# Reading a minibinder interface on pyridoxal phosphate homeostasis protein

The target is the pyridoxal phosphate homeostasis protein of *Litorivicinus lipolyticus*. Its site spans several strands and their neighboring loops, mixing charged, polar and nonpolar side chains.

Target sequence: MNPTDTDQHRLEQVQSQLADALSAAGRDPDSCSLIVVSKTQSAARLAPLVQGQALALGENYLSEALEKIETLGPGCQWHYIGAIQSNKTADIAAHFDWVHTLDRAKIAQRLNDQRPAQMAPLKVLIQVNIDDEPQKAGCRIDQLADLADTIAAYPRLQLKGLMSIPKPNPQDPARAHQRLAQCLHDLQDRHFGMTELSMGMSGDMREAVAAGATQVRIGTAIFGPRPTKETL

The starting design, a helical minibinder of 86 residues: RDFVKEMKEIMKDIKKLRKKLKTKSIVELMKEYGEIDNRFERARRRLNPGDEEEREVKEEAKQLLSRMYRLAMKKDEEEEEEEKKK

All structures and outcomes here come from a structural model, so they are plausible predictions that no experiment has checked. Each step makes one substitution in the template, meaning the best binder so far, and is compared with it.

## Helix 2 and the target's strands

Step 1. What follows from changing the binder's aspartate 37 to glutamate?

Prediction: The variant is far inferior by the score. Asp37, on helix 2, forms salt bridges with the target's Lys123 and Lys160 and a hydrogen bond with its Gln158. With glutamate, the model cannot place the binder confidently. The charge is unchanged, so the extra length is the likely problem.

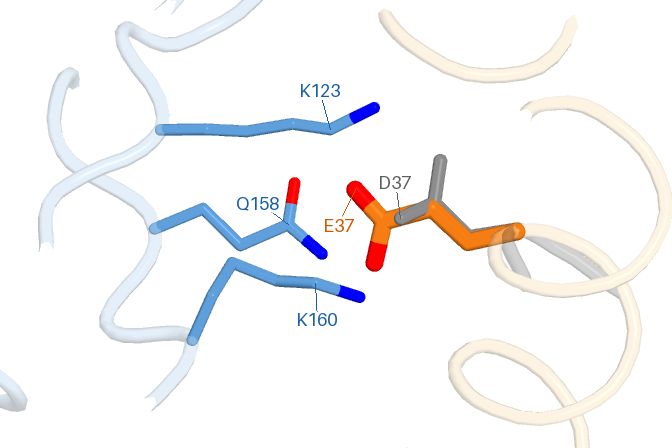
Aspartate 37 to glutamate, overlaid on the template's pose, with the old side chain gray, the new one orange and the target's Lys123, Gln158 and Lys160 blue. The close-ups each come from a single predicted structure, whose polar contacts are dashed; the text counts only contacts that most of the models share.

Step 2. How does the binder fare with asparagine 38 to proline?

Prediction: By the score, it is greatly inferior. Asn38 hydrogen-bonds to the target's Lys160, whereas the variant has no reliable pose. Proline cannot supply that side-chain bond and probably distorts helix 2.

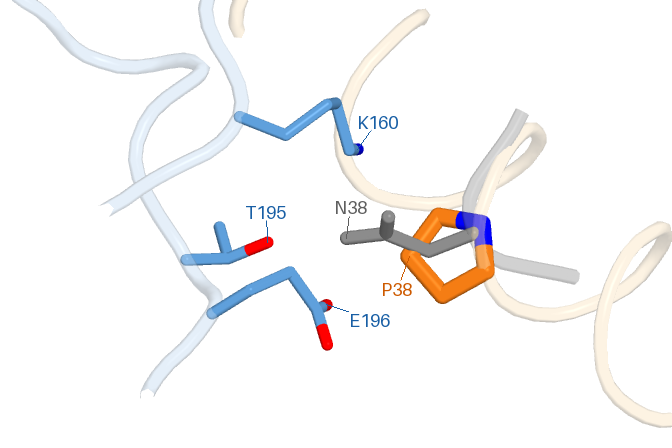
Asparagine 38 to proline, with the target's Lys160, Thr195 and Glu196.

## Helix 3 and the target's loops

Step 3. What is the effect of glutamine 63 to phenylalanine?

Prediction: The result is far inferior by the score. The binder's Gln63, on helix 3, only grazes the target's Gln118, yet phenylalanine leaves the binding arrangement uncertain. So slight a contact does not explain the loss.

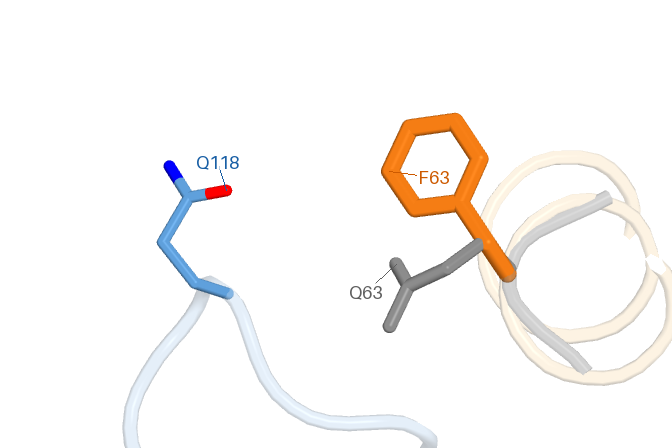
Glutamine 63 to phenylalanine, overlaid on the template's pose, beside the target's Gln118.

Step 4. What about lysine 62 to threonine?

Prediction: This binder is inferior by a wide margin. Lys62 forms a salt bridge with the target's Asp97 and rests against its Ala120. Threonine gives no dependable pose, plausibly because a short, neutral side chain has neither the reach nor the charge for that pairing.

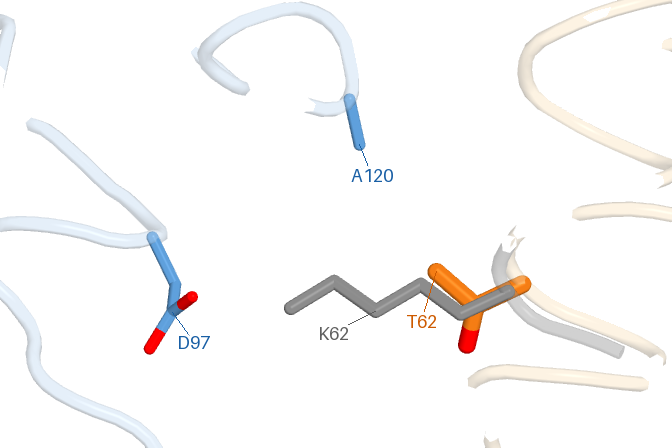
Lysine 62 to threonine, with the target's Asp97 and Ala120.

## Along helix 2

Step 5. What does arginine 46 to phenylalanine do?

Prediction: The score rates it far inferior. The binder's Arg46 makes a salt bridge with Asp30 in a target loop, and the variant cannot be placed with confidence. A nonpolar ring is presumably a poor partner for that carboxylate.

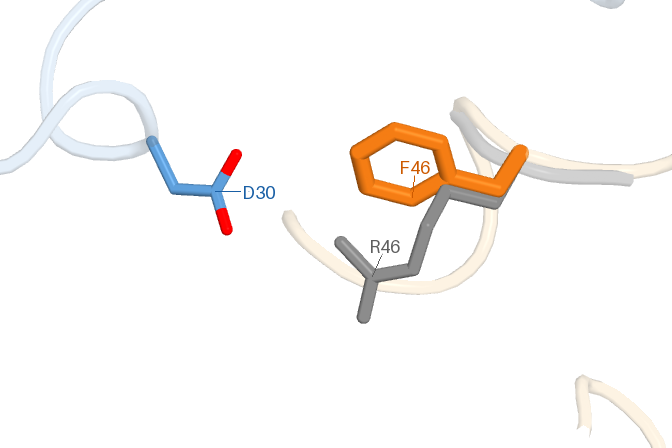
Arginine 46 to phenylalanine, overlaid on the template's pose, near the target's Asp30.

Step 6. How does aspartate 37 to histidine compare?

Prediction: It is much inferior by the score. No trustworthy pose replaces aspartate's links to the target's Lys123, Lys160 and Gln158. Histidine is bulkier and lacks the negative charge, and either difference could matter between these lysines.

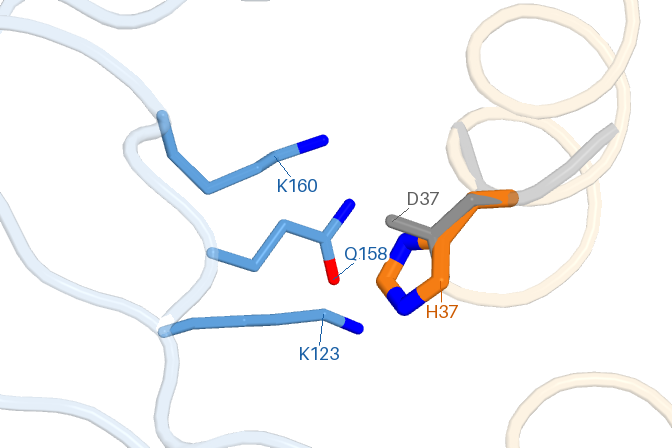
Aspartate 37 to histidine, overlaid on the template's pose, among the target's Lys123, Gln158 and Lys160.

Step 7. What follows from arginine 44 to tryptophan?

Prediction: The variant is far superior by the score and becomes the template. Arg44 both hydrogen-bonds to the target's Gln77 and lies against it. Tryptophan gives up the bond but keeps the packing, and extends it to the target's Ala54, Leu55 and Ala56. The binder's Pro49 also gains contact with the target's Gln51. The broad indole ring probably covers this largely nonpolar patch better than a flexible, charged chain does.

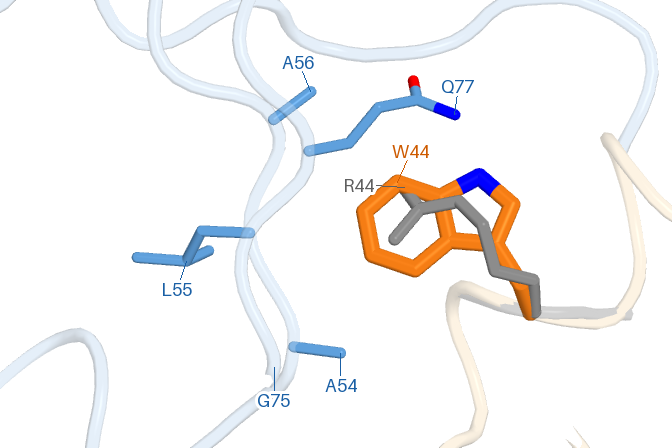
Arginine 44 to tryptophan, with the target's Ala54, Leu55, Ala56, Gly75 and Gln77.

Step 8. With Trp44 in the binder, what does aspartate 37 to phenylalanine do?

Prediction: By the score, the outcome is far inferior. Aspartate pairs with the target's Lys123 and Lys160 and bonds to its Gln158, while phenylalanine yields no credible placement. Unlike the patch under Trp44, this charged spot seems unsuited to a large ring.

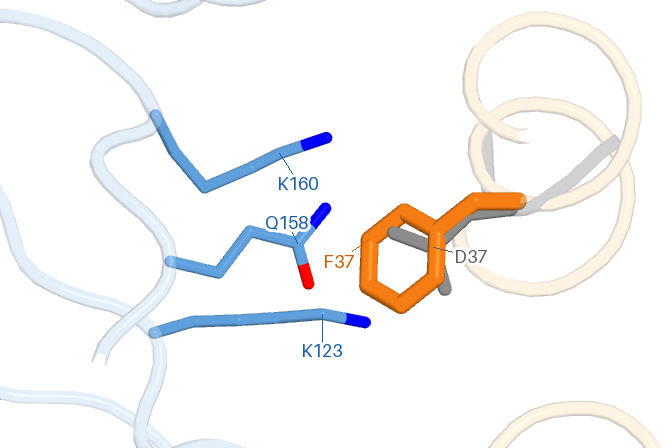
Aspartate 37 to phenylalanine, overlaid on the template's pose, with the target's Lys123, Gln158 and Lys160.

Step 9. How does aspartate 37 to glutamate fare on this template?

Prediction: It is far inferior by the score, as in step 1. This time there is a pose to inspect. Glu37 keeps the salt bridges to the target's Lys123 and Lys160 but loses the hydrogen bond to Gln158, and the binder's Glu41 stops packing against Lys123. One extra methylene apparently upsets the local geometry. Together, the substitutions at position 37 suggest that charge alone is insufficient and that aspartate's short reach matters.

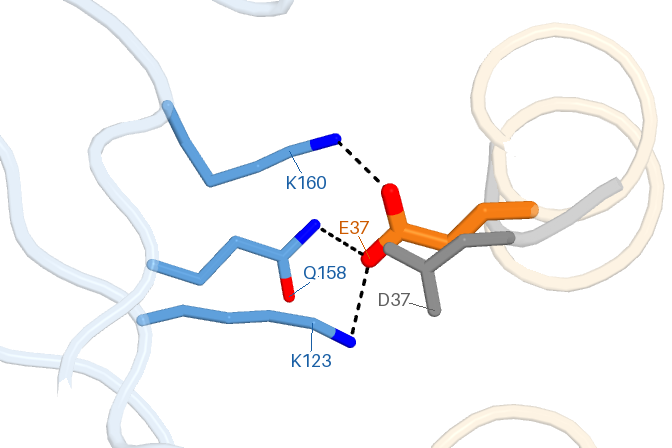
Aspartate 37 to glutamate, with the target's Lys123, Gln158 and Lys160.

## The loop between helices 2 and 3

Step 10. What is the effect of proline 49 to serine?

Prediction: The score marks this binder as greatly inferior. Its loop residue Pro49 nestles against the target's Gln51, Gly52 and Gln53, but with serine the pose is unresolved. Losing the ring may both loosen the loop and remove a packing surface.

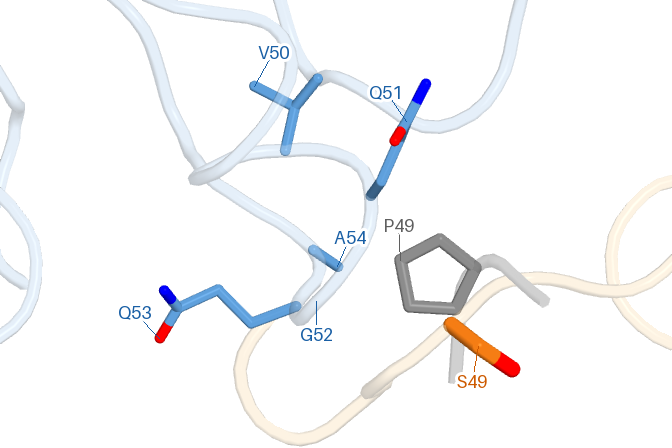
Proline 49 to serine, beside the target's Val50, Gln51, Gly52, Gln53 and Ala54.

Step 11. And proline 49 to leucine?

Prediction: This variant is far inferior by the score. Proline's contacts with the target's Gln51 through Gln53 again give way to an uncertain placement. Leucine offers ample nonpolar surface, which suggests that proline's shape or its restraint on the backbone is what counts.

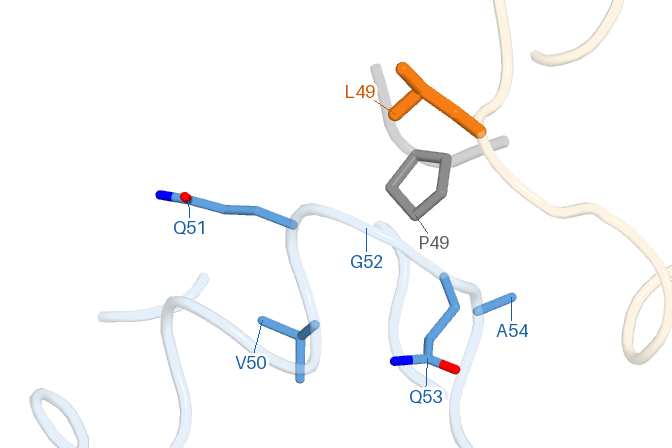
Proline 49 to leucine, beside the target's Val50 through Ala54.

## The contact faces of helices 2 and 3

Step 12. What comes of glutamate 41 to proline?

Prediction: The design is inferior by a large margin. The binder's Glu41 hydrogen-bonds to the target's Gln77, lies against Trp98 and Lys123, and forms a salt bridge with that lysine. The variant has no convincing pose. Proline removes the carboxylate and may kink helix 2, and this step cannot separate those effects.

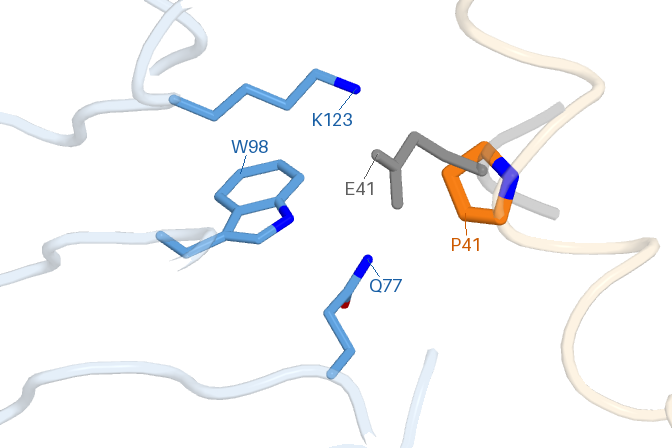
Glutamate 41 to proline, overlaid on the template's pose, with the target's Gln77, Trp98 and Lys123.

Step 13. How does tyrosine 69 to phenylalanine compare?

Prediction: By the score it is plainly superior, and it is carried forward as the template. Tyr69, on helix 3, sits against the target's Pro121 and Gln158 and hydrogen-bonds to the backbone of Leu157. Phenylalanine keeps both packing contacts and trades the bond for packing against Leu157. Without the hydroxyl, the ring may settle more closely, so that hydrogen bond appears dispensable.

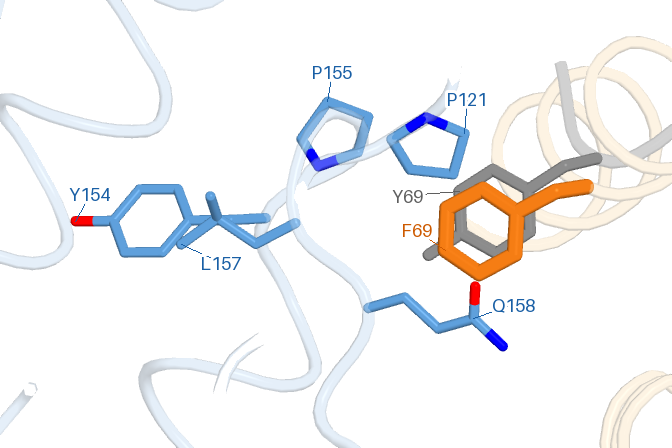
Tyrosine 69 to phenylalanine, with the target's Pro121, Tyr154, Pro155, Leu157 and Gln158.

## The loop and outer positions on helix 3

Step 14. What does proline 49 to valine do?

Prediction: The variant is far inferior by the score. In this template Pro49 packs against the target's Gly52 and Gln53, which valine only brushes. The binder shifts, and its Arg45 gains a salt bridge with the target's Glu196, evidently too little to compensate. Valine is close to proline in size, so this result too points to the ring's shape or rigidity.

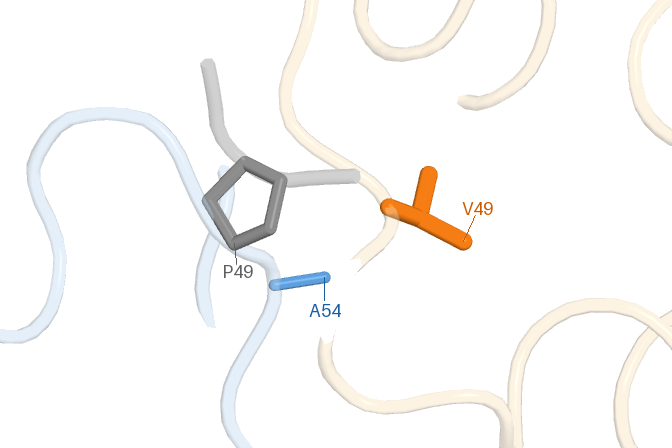
Proline 49 to valine, with the template binder overlaid on the new pose and the target's Ala54 shown.

Step 15. What follows from glutamate 80 to leucine?

Prediction: The score is essentially unchanged, and the template stays. Neither side chain at this helix 3 position makes a lasting contact with the target, which probably explains why removing the charge matters so little.

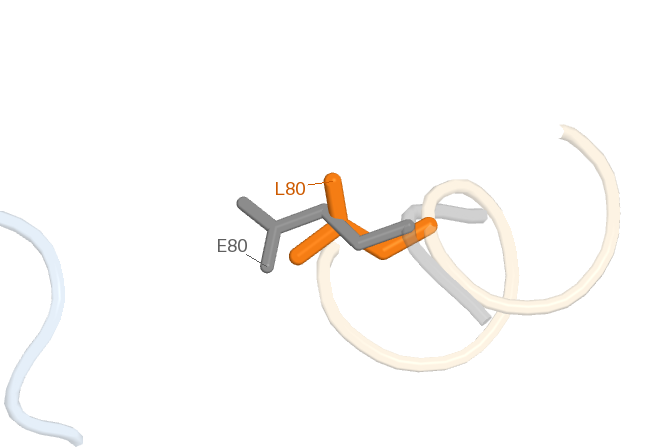
Glutamate 80 to leucine, with no target residue near enough to draw.

Step 16. How does the binder fare with alanine 72 to glycine?

Prediction: The two designs are about level by the score, so alanine is retained. Neither residue touches the target consistently. Glycine generally destabilizes helices, but no clear cost appears here.

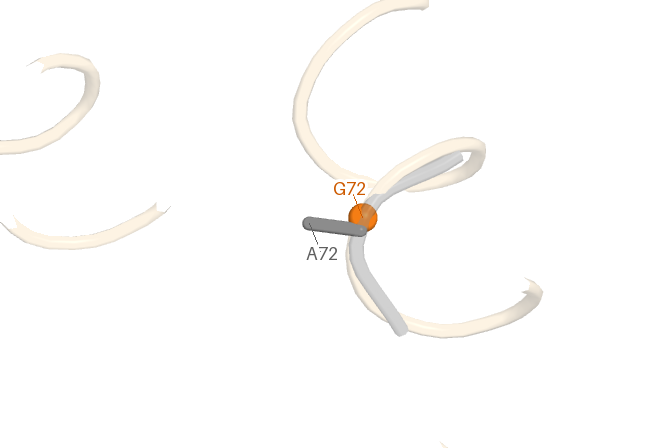
Alanine 72 to glycine, with no target residue in the vicinity.

## The resulting design

The best design comes from step 13 and combines arginine 44 to tryptophan with tyrosine 69 to phenylalanine. It is far superior to the start by the score, and its interface is predicted with confidence.

Final sequence: RDFVKEMKEIMKDIKKLRKKLKTKSIVELMKEYGEIDNRFERAWRRLNPGDEEEREVKEEAKQLLSRMFRLAMKKDEEEEEEEKKK

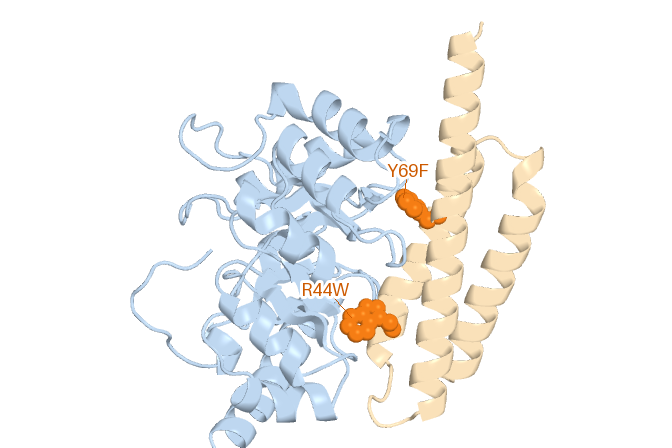
The whole final complex, with the target pale blue, the binder pale orange and the substituted side chains as orange spheres.

## What this target wants from a binder

The predictions favor a charged network flanked by aromatic packing. On binder helix 2, they favor a short, acidic Asp37 facing the target's Lys123, Lys160 and Gln158, with polar Asn38 and acidic Glu41 nearby. Long, positive side chains suit binder positions 46 and 62, opposite the target's Asp30 and Asp97. Only one alternative is tested at each of positions 38, 41, 46 and 62, so other residues might also serve.

For packing, the predictions favor the binder's Trp44 over the target's Ala54 through Ala56, and its Phe69 against the target's Pro121, Leu157 and Gln158. Both give up a hydrogen bond for broader contact. Rigid Pro49 suits the binder's loop beside the target's Gly52 and Gln53.

The predictions argue against enlarging Asp37, removing the positive charges at 46 or 62, replacing Pro49, or putting proline within helix 2. Phenylalanine at binder position 63 is also disfavored, for reasons the contacts leave unclear.